# Two helices against a HEPN domain: a residue-by-residue walk-through

The target was a SAV-6107-like HEPN domain-containing protein from *Nocardiopsis*; the sequence used may be only one domain of it.

Target sequence: MLRVNAPTPFESGTRHRLPQRTASKYHSRQSLRSGSGPSADDLVAEIQWVLDNPGRPAHATRTLARADLLFSELDRLVVSGGFLPSTWRASSHPIEARVRHGIAHEYATQCYDAVSEELRETGGVVVAWRALRAAARAWERLDRALTERAPLPEPWNRE

The binder was a 64-residue minibinder whose two helices both touched the target.

Starting binder sequence: MEEEESSEEKTEEKKKLLKKYKKEFKKEVRKVIKSGGKGSVEKIKELLEVFNELAEWLKEDLKN

Predicted structure:
Amino acid sequence: MLRVNAPTPFESGTRHRLPQRTASKYHSRQSLRSGSGPSADDLVAEIQWVLDNPGRPAHATRTLARADLLFSELDRLVVSGGFLPSTWRASSHPIEARVRHGIAHEYATQCYDAVSEELRETGGVVVAWRALRAAARAWERLDRALTERAPLPEPWNRE
Amino acid sequence: MEEEESSEEKTEEKKKLLKKYKKEFKKEVRKVIKSGGKGSVEKIKELLEVFNELAEWLKEDLKN
Repeated sequence: MLRVNAPTPFESGTRHRLPQRTASKYHSRQSLRSGSGPSADDLVAEIQWVLDNPGRPAHATRTLARADLLFSELDRLVVSGGFLPSTWRASSHPIEARVRHGIAHEYATQCYDAVSEELRETGGVVVAWRALRAAARAWERLDRALTERAPLPEPWNRE
Repeated sequence: MEEEESSEEKTEEKKKLLKKYKKEFKKEVRKVIKSGGKGSVEKIKELLEVFNELAEWLKEDLKN
């Protein structure tokens, strides 16, 4: 009981307990060698590093797939009610800021969508390299917006 | 100065890669033109920038 209801400080809006079976599926992947998996801060740092350091263009498709995996892991962590990255502060807005809140929420959602769409691009090296560039720009906008207290994008909404 | 005993092999490999990237670049440009619509010029500019960046990367790697 206690462990399921409180352990994450960001589980507001989490119904009951999220299905725990997802953790067992990751054990079979070995890429998540730690039993608890990477934190949201770890994922943000690694996503940032990969997008800032995409390496050799000849490996662009592999690098894009890596970034997509990392972002998907972050997405699942946040959607499941896990801790947000420490730099992304949910903001409370005065009533007078509702219009600005809606605009900022829509902007954050657009940035989220852009990151997700670019990271899922398929094709050869040219496509992957373009997608990495575009994802890096979209990620920077998303990260900056959330660091500056924009509302969370729609998929991560914690209302 | 570095010894470059495999320099000719690297040059031939990089020529093959450049040709491959150029072919893909042209294919992607054709897709943008065929679909048309708003933003086609911006998309083509981005593809050109990507191709130029790939070509510059190959030049830098060759200079090693």

The binder lay against a target helix running from Val125 to Arg137, and against two nearby loops, one holding Arg56, Pro57 and Ala58, the other Gly123 and Gly124. From the binder's first helix, Tyr21 packed against the target's Val125, Glu24 hydrogen-bonded to the backbone of Gly124 through Val127, and Glu28 rested on Val127. From its second helix, Val50 and Leu54 covered a greasy patch that included the target's Val126 and Trp129, while Trp57 lay over Arg56 and Pro57. Around that patch, the binder's Glu46, Glu49, Glu53 and Asp61 formed salt bridges with target arginines.

Structures and binding effects alike were computed, not measured: each effect was judged from how a structure prediction model scored the interface. Each step changed the parent sequence, meaning the best-scoring design up to that point.

## Step 1: Glu24Leu

This mutation put leucine at position 24, on the binder's first helix. It was flagged as a possible affinity loss, and a large one. Glu24 had hydrogen-bonded to the backbone of the target's Gly124, Val125, Val126 and Val127. With leucine, the model could not settle on a reliable placement, so no new contacts could be read. A likely reason is that leucine's side chain cannot hydrogen-bond. The parent sequence stayed as it was.

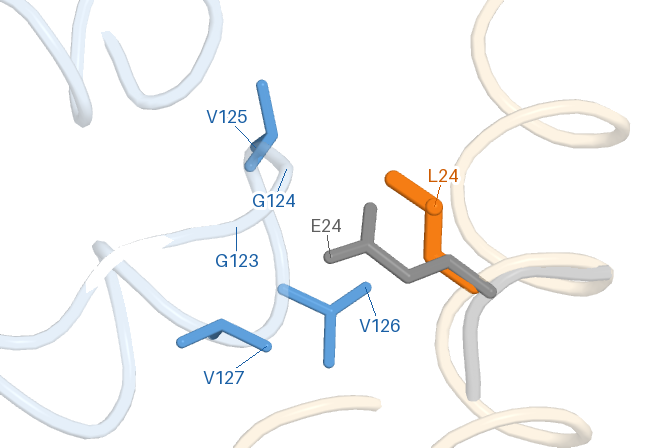
Glu24Leu, with the old side chain in gray, the new one in orange and the target's Gly123, Gly124, Val125, Val126 and Val127 in blue, the variant laid onto the earlier pose. Throughout, dashed lines are the polar contacts of just the one model drawn; the text goes by what most predictions agree on, which may be fewer bonds.

## Step 2: Trp57Ser

Here serine replaced tryptophan near the end of the second helix. The mutation left the binder's predicted hold on the target tighter than the parent's. Trp57 had packed on the target's Arg56 and Pro57; Ser57 kept only the contact with Pro57. Fewer contacts do not explain a gain, though a small polar side chain may simply suit this edge better than a bulky aromatic one. Trp57Ser was carried forward into the parent sequence.

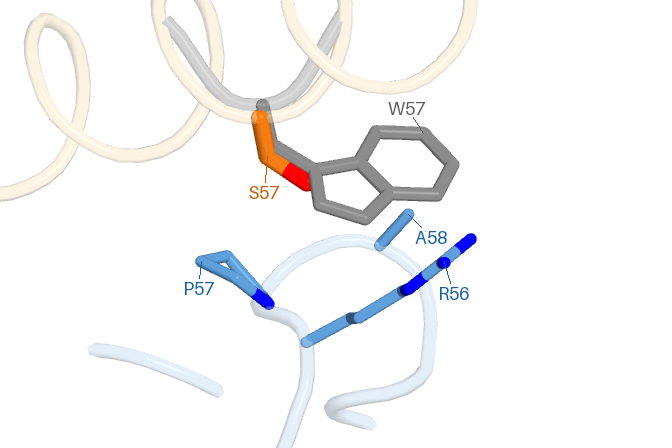
Trp57Ser beside the target's Arg56, Pro57 and Ala58, with the old binder laid onto the new pose.

## Step 3: Glu24Gly

Position 24 was changed again, this time to glycine. Scored against the target, the variant showed a predicted loss in affinity, plain but not among the large ones. The hydrogen bonds to the target's backbone disappeared, as did the packing on Gly124, leaving only a faint touch on Val126. Glycine has no side chain to replace what glutamate supplied, which probably accounts for the loss. The parent sequence kept Glu24.

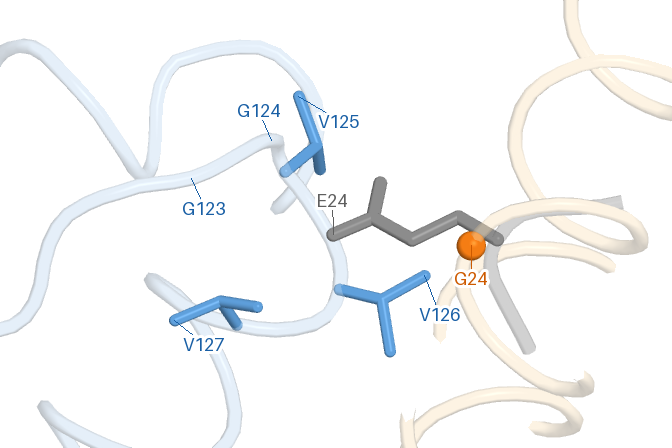
Glu24Gly beside the target's Gly123, Gly124, Val125, Val126 and Val127.

## Step 4: Leu54Pro

Proline replaced leucine in the middle of the binder's second helix. Within the binder, this change was predicted to decrease affinity for the target by a large margin. In the parent sequence, Leu54 packed on the target's Pro57, Val125 and Val126. The variant gave no dependable pose to compare. Proline usually disrupts the interior of a helix, so the damage may have reached well beyond one side chain. Leu54 was retained.

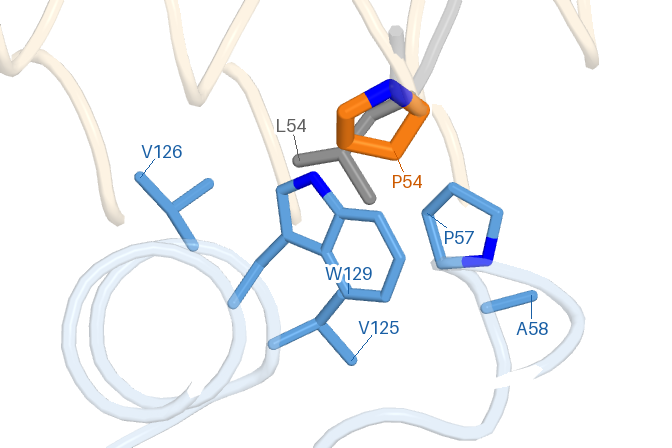
Leu54Pro beside the target's Pro57, Ala58, Val125, Val126 and Trp129.

## Step 5: Leu47Val

One carbon was trimmed from the side chain at position 47, on the second helix. With valine there, the binder was predicted to bind the target much less avidly. Leu47 had made only light contact with the target's Val126 and Arg130, and the variant's placement was too uncertain to show what became of it. So slight a contact does not explain so large a loss. The parent sequence kept Leu47.

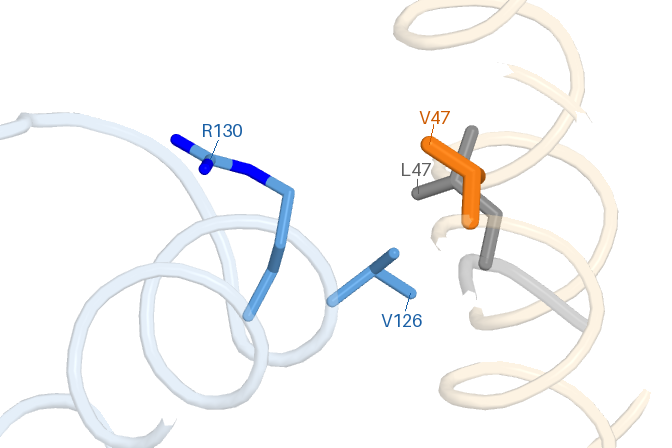
Leu47Val beside the target's Val126 and Arg130.

## Step 6: Val50Ile

Isoleucine, one carbon larger, took the place of valine at the center of the second helix's contact surface. Scoring suggested much poorer binding to the target. Yet the contacts read the same before and after: both side chains packed on the target's Val126, Trp129, Arg130 and Arg133. The list therefore offers no explanation; the extra bulk may have been hard to fit, but that is only an inference. Val50 stayed.

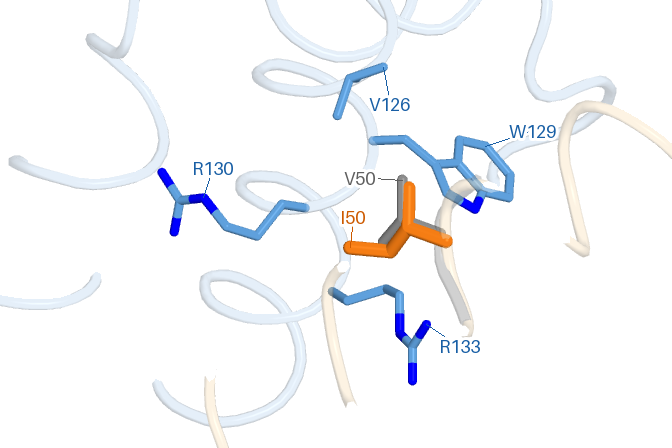
Val50Ile beside the target's Val126, Trp129, Arg130 and Arg133.

## Step 7: Glu24Gln

Glutamine is almost the same size as glutamate but carries no charge. The mutation was flagged as a possible affinity loss, again a large one. Gln24 still hydrogen-bonded to the backbone of the target's Val125 and Val126, but the bonds to Gly124 and Val127 were gone, along with the packing on Gly124. The missing negative charge probably weakened the interaction. Why this variant ranked so low despite keeping more contacts than glycine is not clear from the contacts. Glu24 was kept.

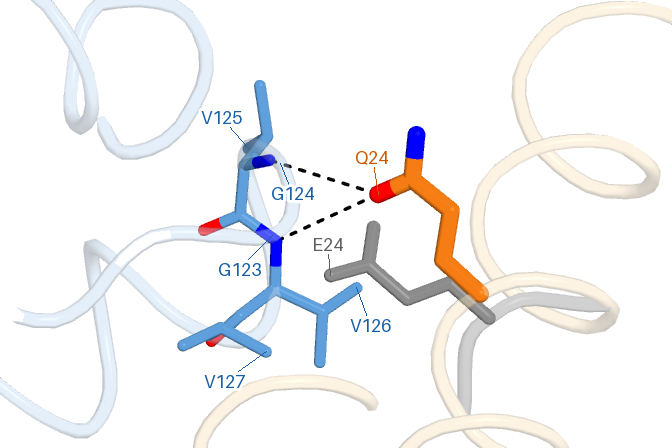
Glu24Gln beside the target's Gly123, Gly124, Val125, Val126 and Val127.

## Step 8: Glu24Met

Methionine brought a long, flexible, greasy side chain to position 24. It left the binder's predicted hold on the target much looser than the parent's. Met24 packed on the target's Gly124 and Val126, just as Glu24 had, but made none of the hydrogen bonds to the backbone. Since the packing survived, the lost polar contacts are the likelier cause. The parent sequence was unchanged.

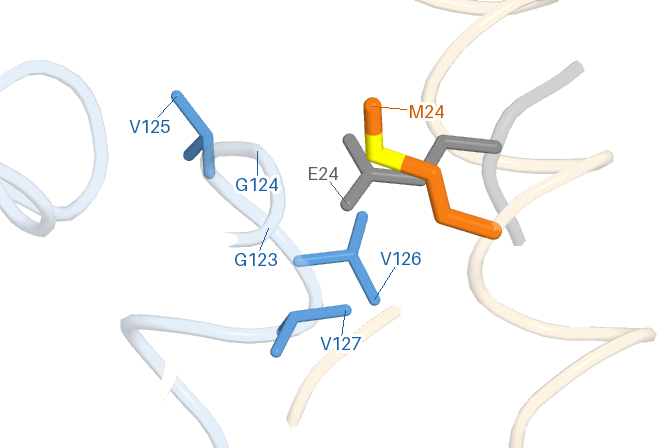
Glu24Met beside the target's Gly123, Gly124, Val125, Val126 and Val127.

## Step 9: Val50Trp

Tryptophan, the largest side chain, replaced valine at position 50. Scored against the target, the variant showed a large predicted loss in affinity. Val50 had packed on the target's Val126, Trp129, Arg130 and Arg133, whereas the variant could not be placed with any certainty. The likely problem is size, which would also fit the result with isoleucine. Val50 remained in the parent sequence.

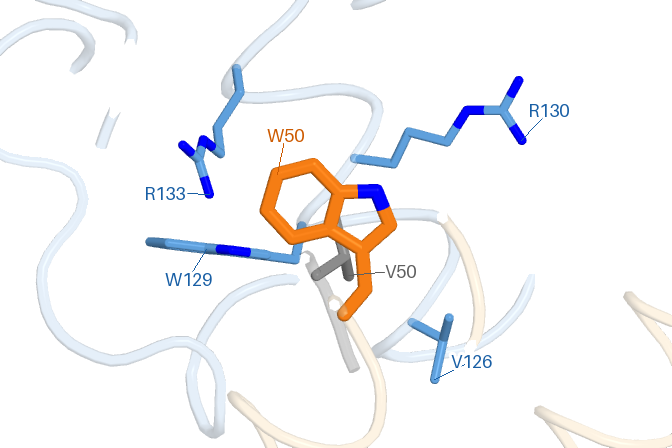
Val50Trp beside the target's Val126, Trp129, Arg130 and Arg133.

## Step 10: Leu54Phe

This mutation exchanged leucine for a bulkier, aromatic phenylalanine on the second helix. Within the binder, the change was predicted to decrease affinity for the target sharply. Leu54's packing on the target's Pro57, Val125 and Val126 could not be traced in the variant, whose pose was unreliable. The flat ring may have been too large for the space leucine had filled. The parent sequence kept Leu54.

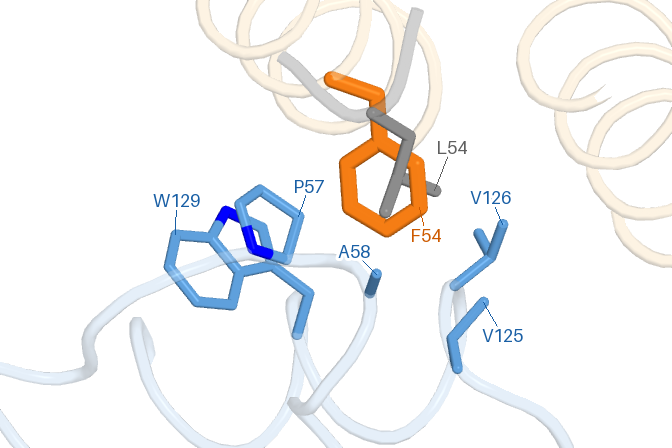
Leu54Phe beside the target's Pro57, Ala58, Val125, Val126 and Trp129.

## Step 11: Glu49Arg

Here the charge at position 49, on the second helix, was reversed. With arginine, the binder was predicted to bind the target less avidly, a plain loss but not a large one. Glu49 had formed a salt bridge with the target's Arg133; Arg49 made no lasting contact, and the neighboring Val50 lost its packing on Arg133. Two positive charges repel, which probably explains the change. Glu49 was kept.

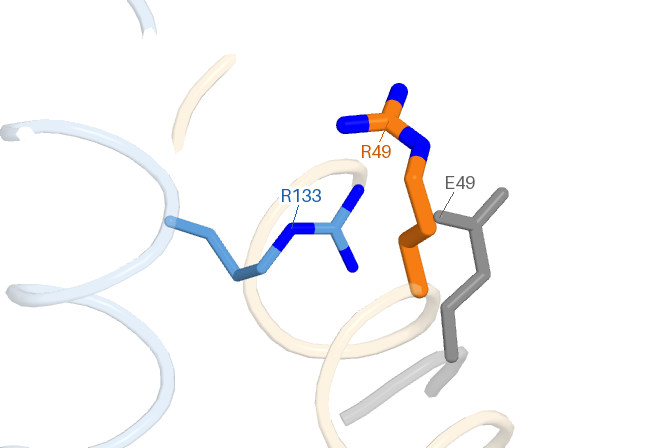
Glu49Arg beside the target's Arg133.

## Step 12: Tyr21Leu

Leucine replaced tyrosine on the first helix, removing an aromatic ring. Scoring suggested much poorer binding to the target. Leu21 still packed on the target's Val125, but Val50, on the binder's other helix, lost its contact with Val126. Leucine's smaller, non-aromatic side chain may have filled the space less well, with effects reaching the second helix. Tyr21 stayed in the parent sequence.

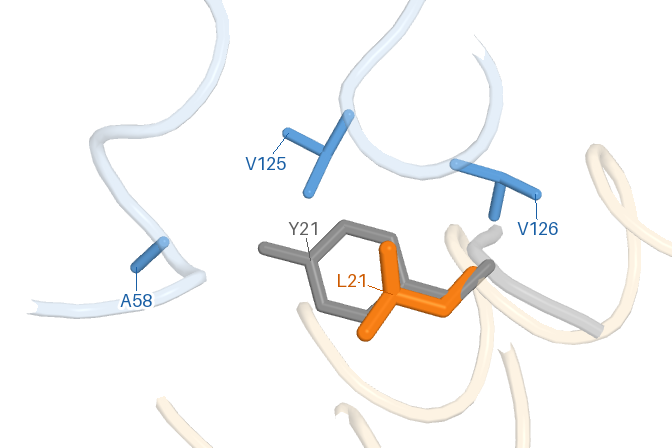
Tyr21Leu beside the target's Ala58, Val125 and Val126.

## Step 13: Glu24Tyr

Tyrosine at position 24 offered a polar hydroxyl group on a large aromatic ring. The mutation was flagged as a possible affinity loss, and a large one. Glu24's hydrogen bonds to the backbone of the target's Gly124 through Val127 had no readable counterpart, because the variant's pose was not trustworthy. Tyrosine lacks glutamate's charge and is much bulkier, and either difference could be responsible. The parent sequence kept Glu24.

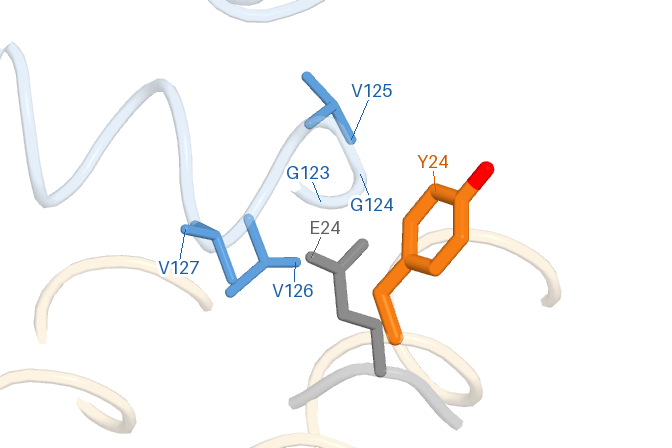
Glu24Tyr beside the target's Gly123, Gly124, Val125, Val126 and Val127.

## Step 14: Leu54Ile

Isoleucine has the same number of carbons as leucine but branches closer to the backbone. The mutation left the binder's predicted hold on the target tighter than the parent's. Leu54 had packed on the target's Pro57, Val125 and Val126; Ile54 kept all three and added Trp129. That extra greasy contact probably helped. Leu54Ile joined Trp57Ser in the parent sequence.

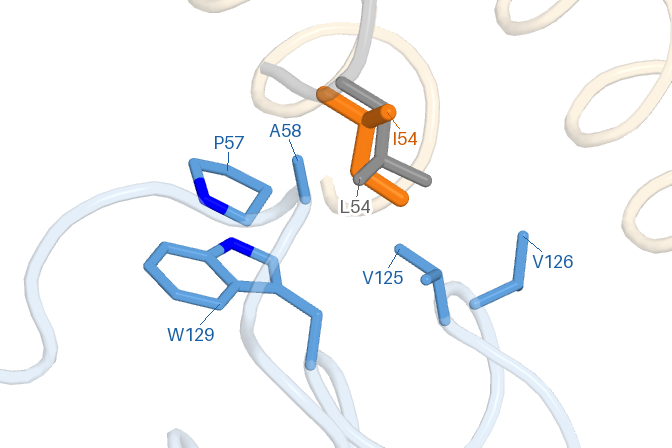
Leu54Ile beside the target's Pro57, Ala58, Val125, Val126 and Trp129.

## Step 15: Ile54Trp

The new isoleucine was then exchanged for tryptophan. Scored against the target, the variant showed a large predicted loss in affinity. Ile54 had packed on the target's Pro57, Val125, Val126 and Trp129, but the variant yielded no pose firm enough to read. As with phenylalanine, a large aromatic group was probably too bulky here. Ile54 was retained.

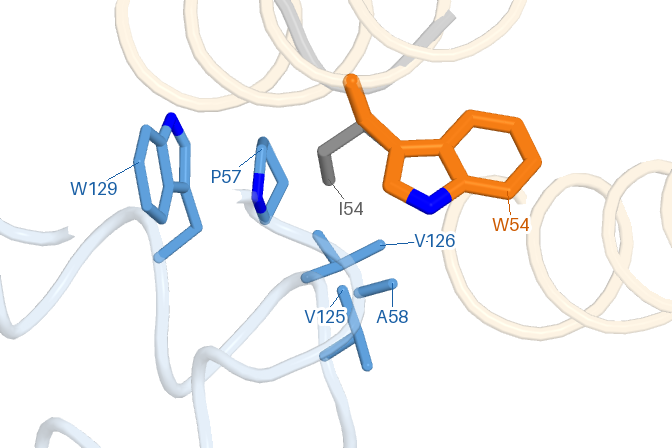
Ile54Trp beside the target's Pro57, Ala58, Val125, Val126 and Trp129, with the variant laid onto the earlier pose.

## Step 16: Glu56Ala

Alanine replaced glutamate at position 56 on the second helix, removing a charge. Within the binder, the change was predicted to leave affinity for the target about the same. Neither Glu56 nor Ala56 made a lasting contact with the target, which fits the lack of effect. The parent sequence kept Glu56.

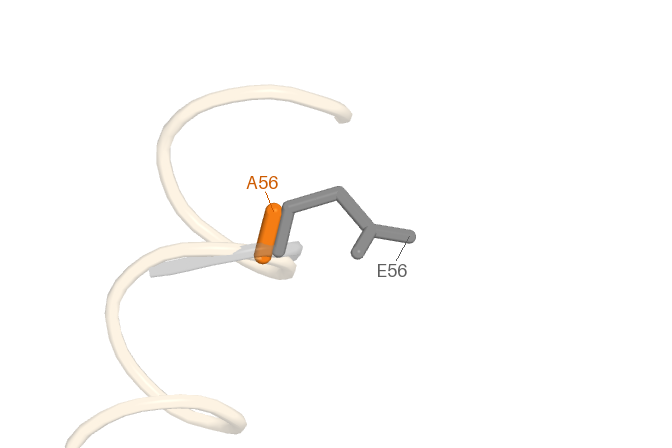
Glu56Ala, with the old binder laid onto the new pose and no target residue close enough to be drawn.

## The final design

The best design overall was the parent sequence from step 14, carrying Trp57Ser and Leu54Ile. It was predicted to bind far better than the starting design, with a confidently modelled interface.

Final binder sequence: MEEEESSEEKTEEKKKLLKKYKKEFKKEVRKVIKSGGKGSVEKIKELLEVFNEIAESLKEDLKN

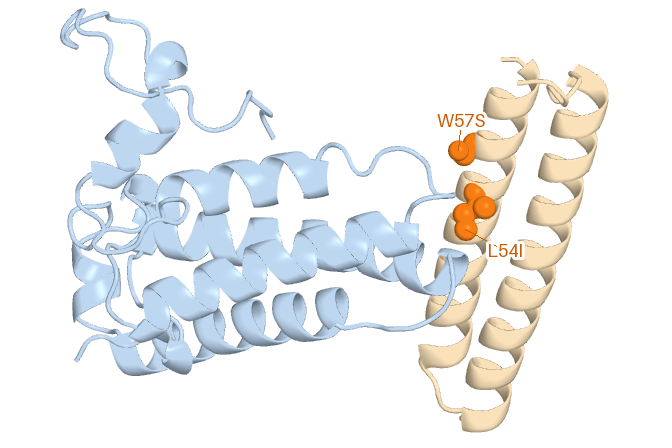
The whole final complex, with the target in pale blue, the binder in pale orange, and the side chains at positions 54 and 57 that differ from the start as orange spheres.

## What this target wants from a binder

The predictions favor a binder that pairs a compact greasy center with acidic side chains around it. At position 24, they favor glutamate, which reaches the exposed backbone of the target's Gly124 through Val127. Leucine, methionine, glycine, glutamine and tyrosine all scored worse, so neither greasy packing nor partial hydrogen bonding was an adequate substitute.

Against the target's Val126 and Trp129, shape appeared to matter as much as greasiness. Position 50 favored valine over isoleucine or tryptophan. Position 54 favored isoleucine over leucine, while proline and the large aromatics did badly. Position 47 favored leucine over valine, though the reason is unclear. Tyrosine at position 21 looked better than leucine against Val125.

The target's arginines call for negative charge. Reversing the charge at position 49 was predicted to hurt, so a positive side chain facing Arg133 is best avoided. Glu46, Glu53 and Asp61 also paired with arginines in the final model, but they were never varied, so their importance is inferred. Lys14, also untested, sat near the target's Arg56, a pairing of like charges that could be worth revisiting. At the edge by Pro57, small polar serine was favored over tryptophan at position 57. Position 56, away from the interface, seemed free to change, at least to alanine.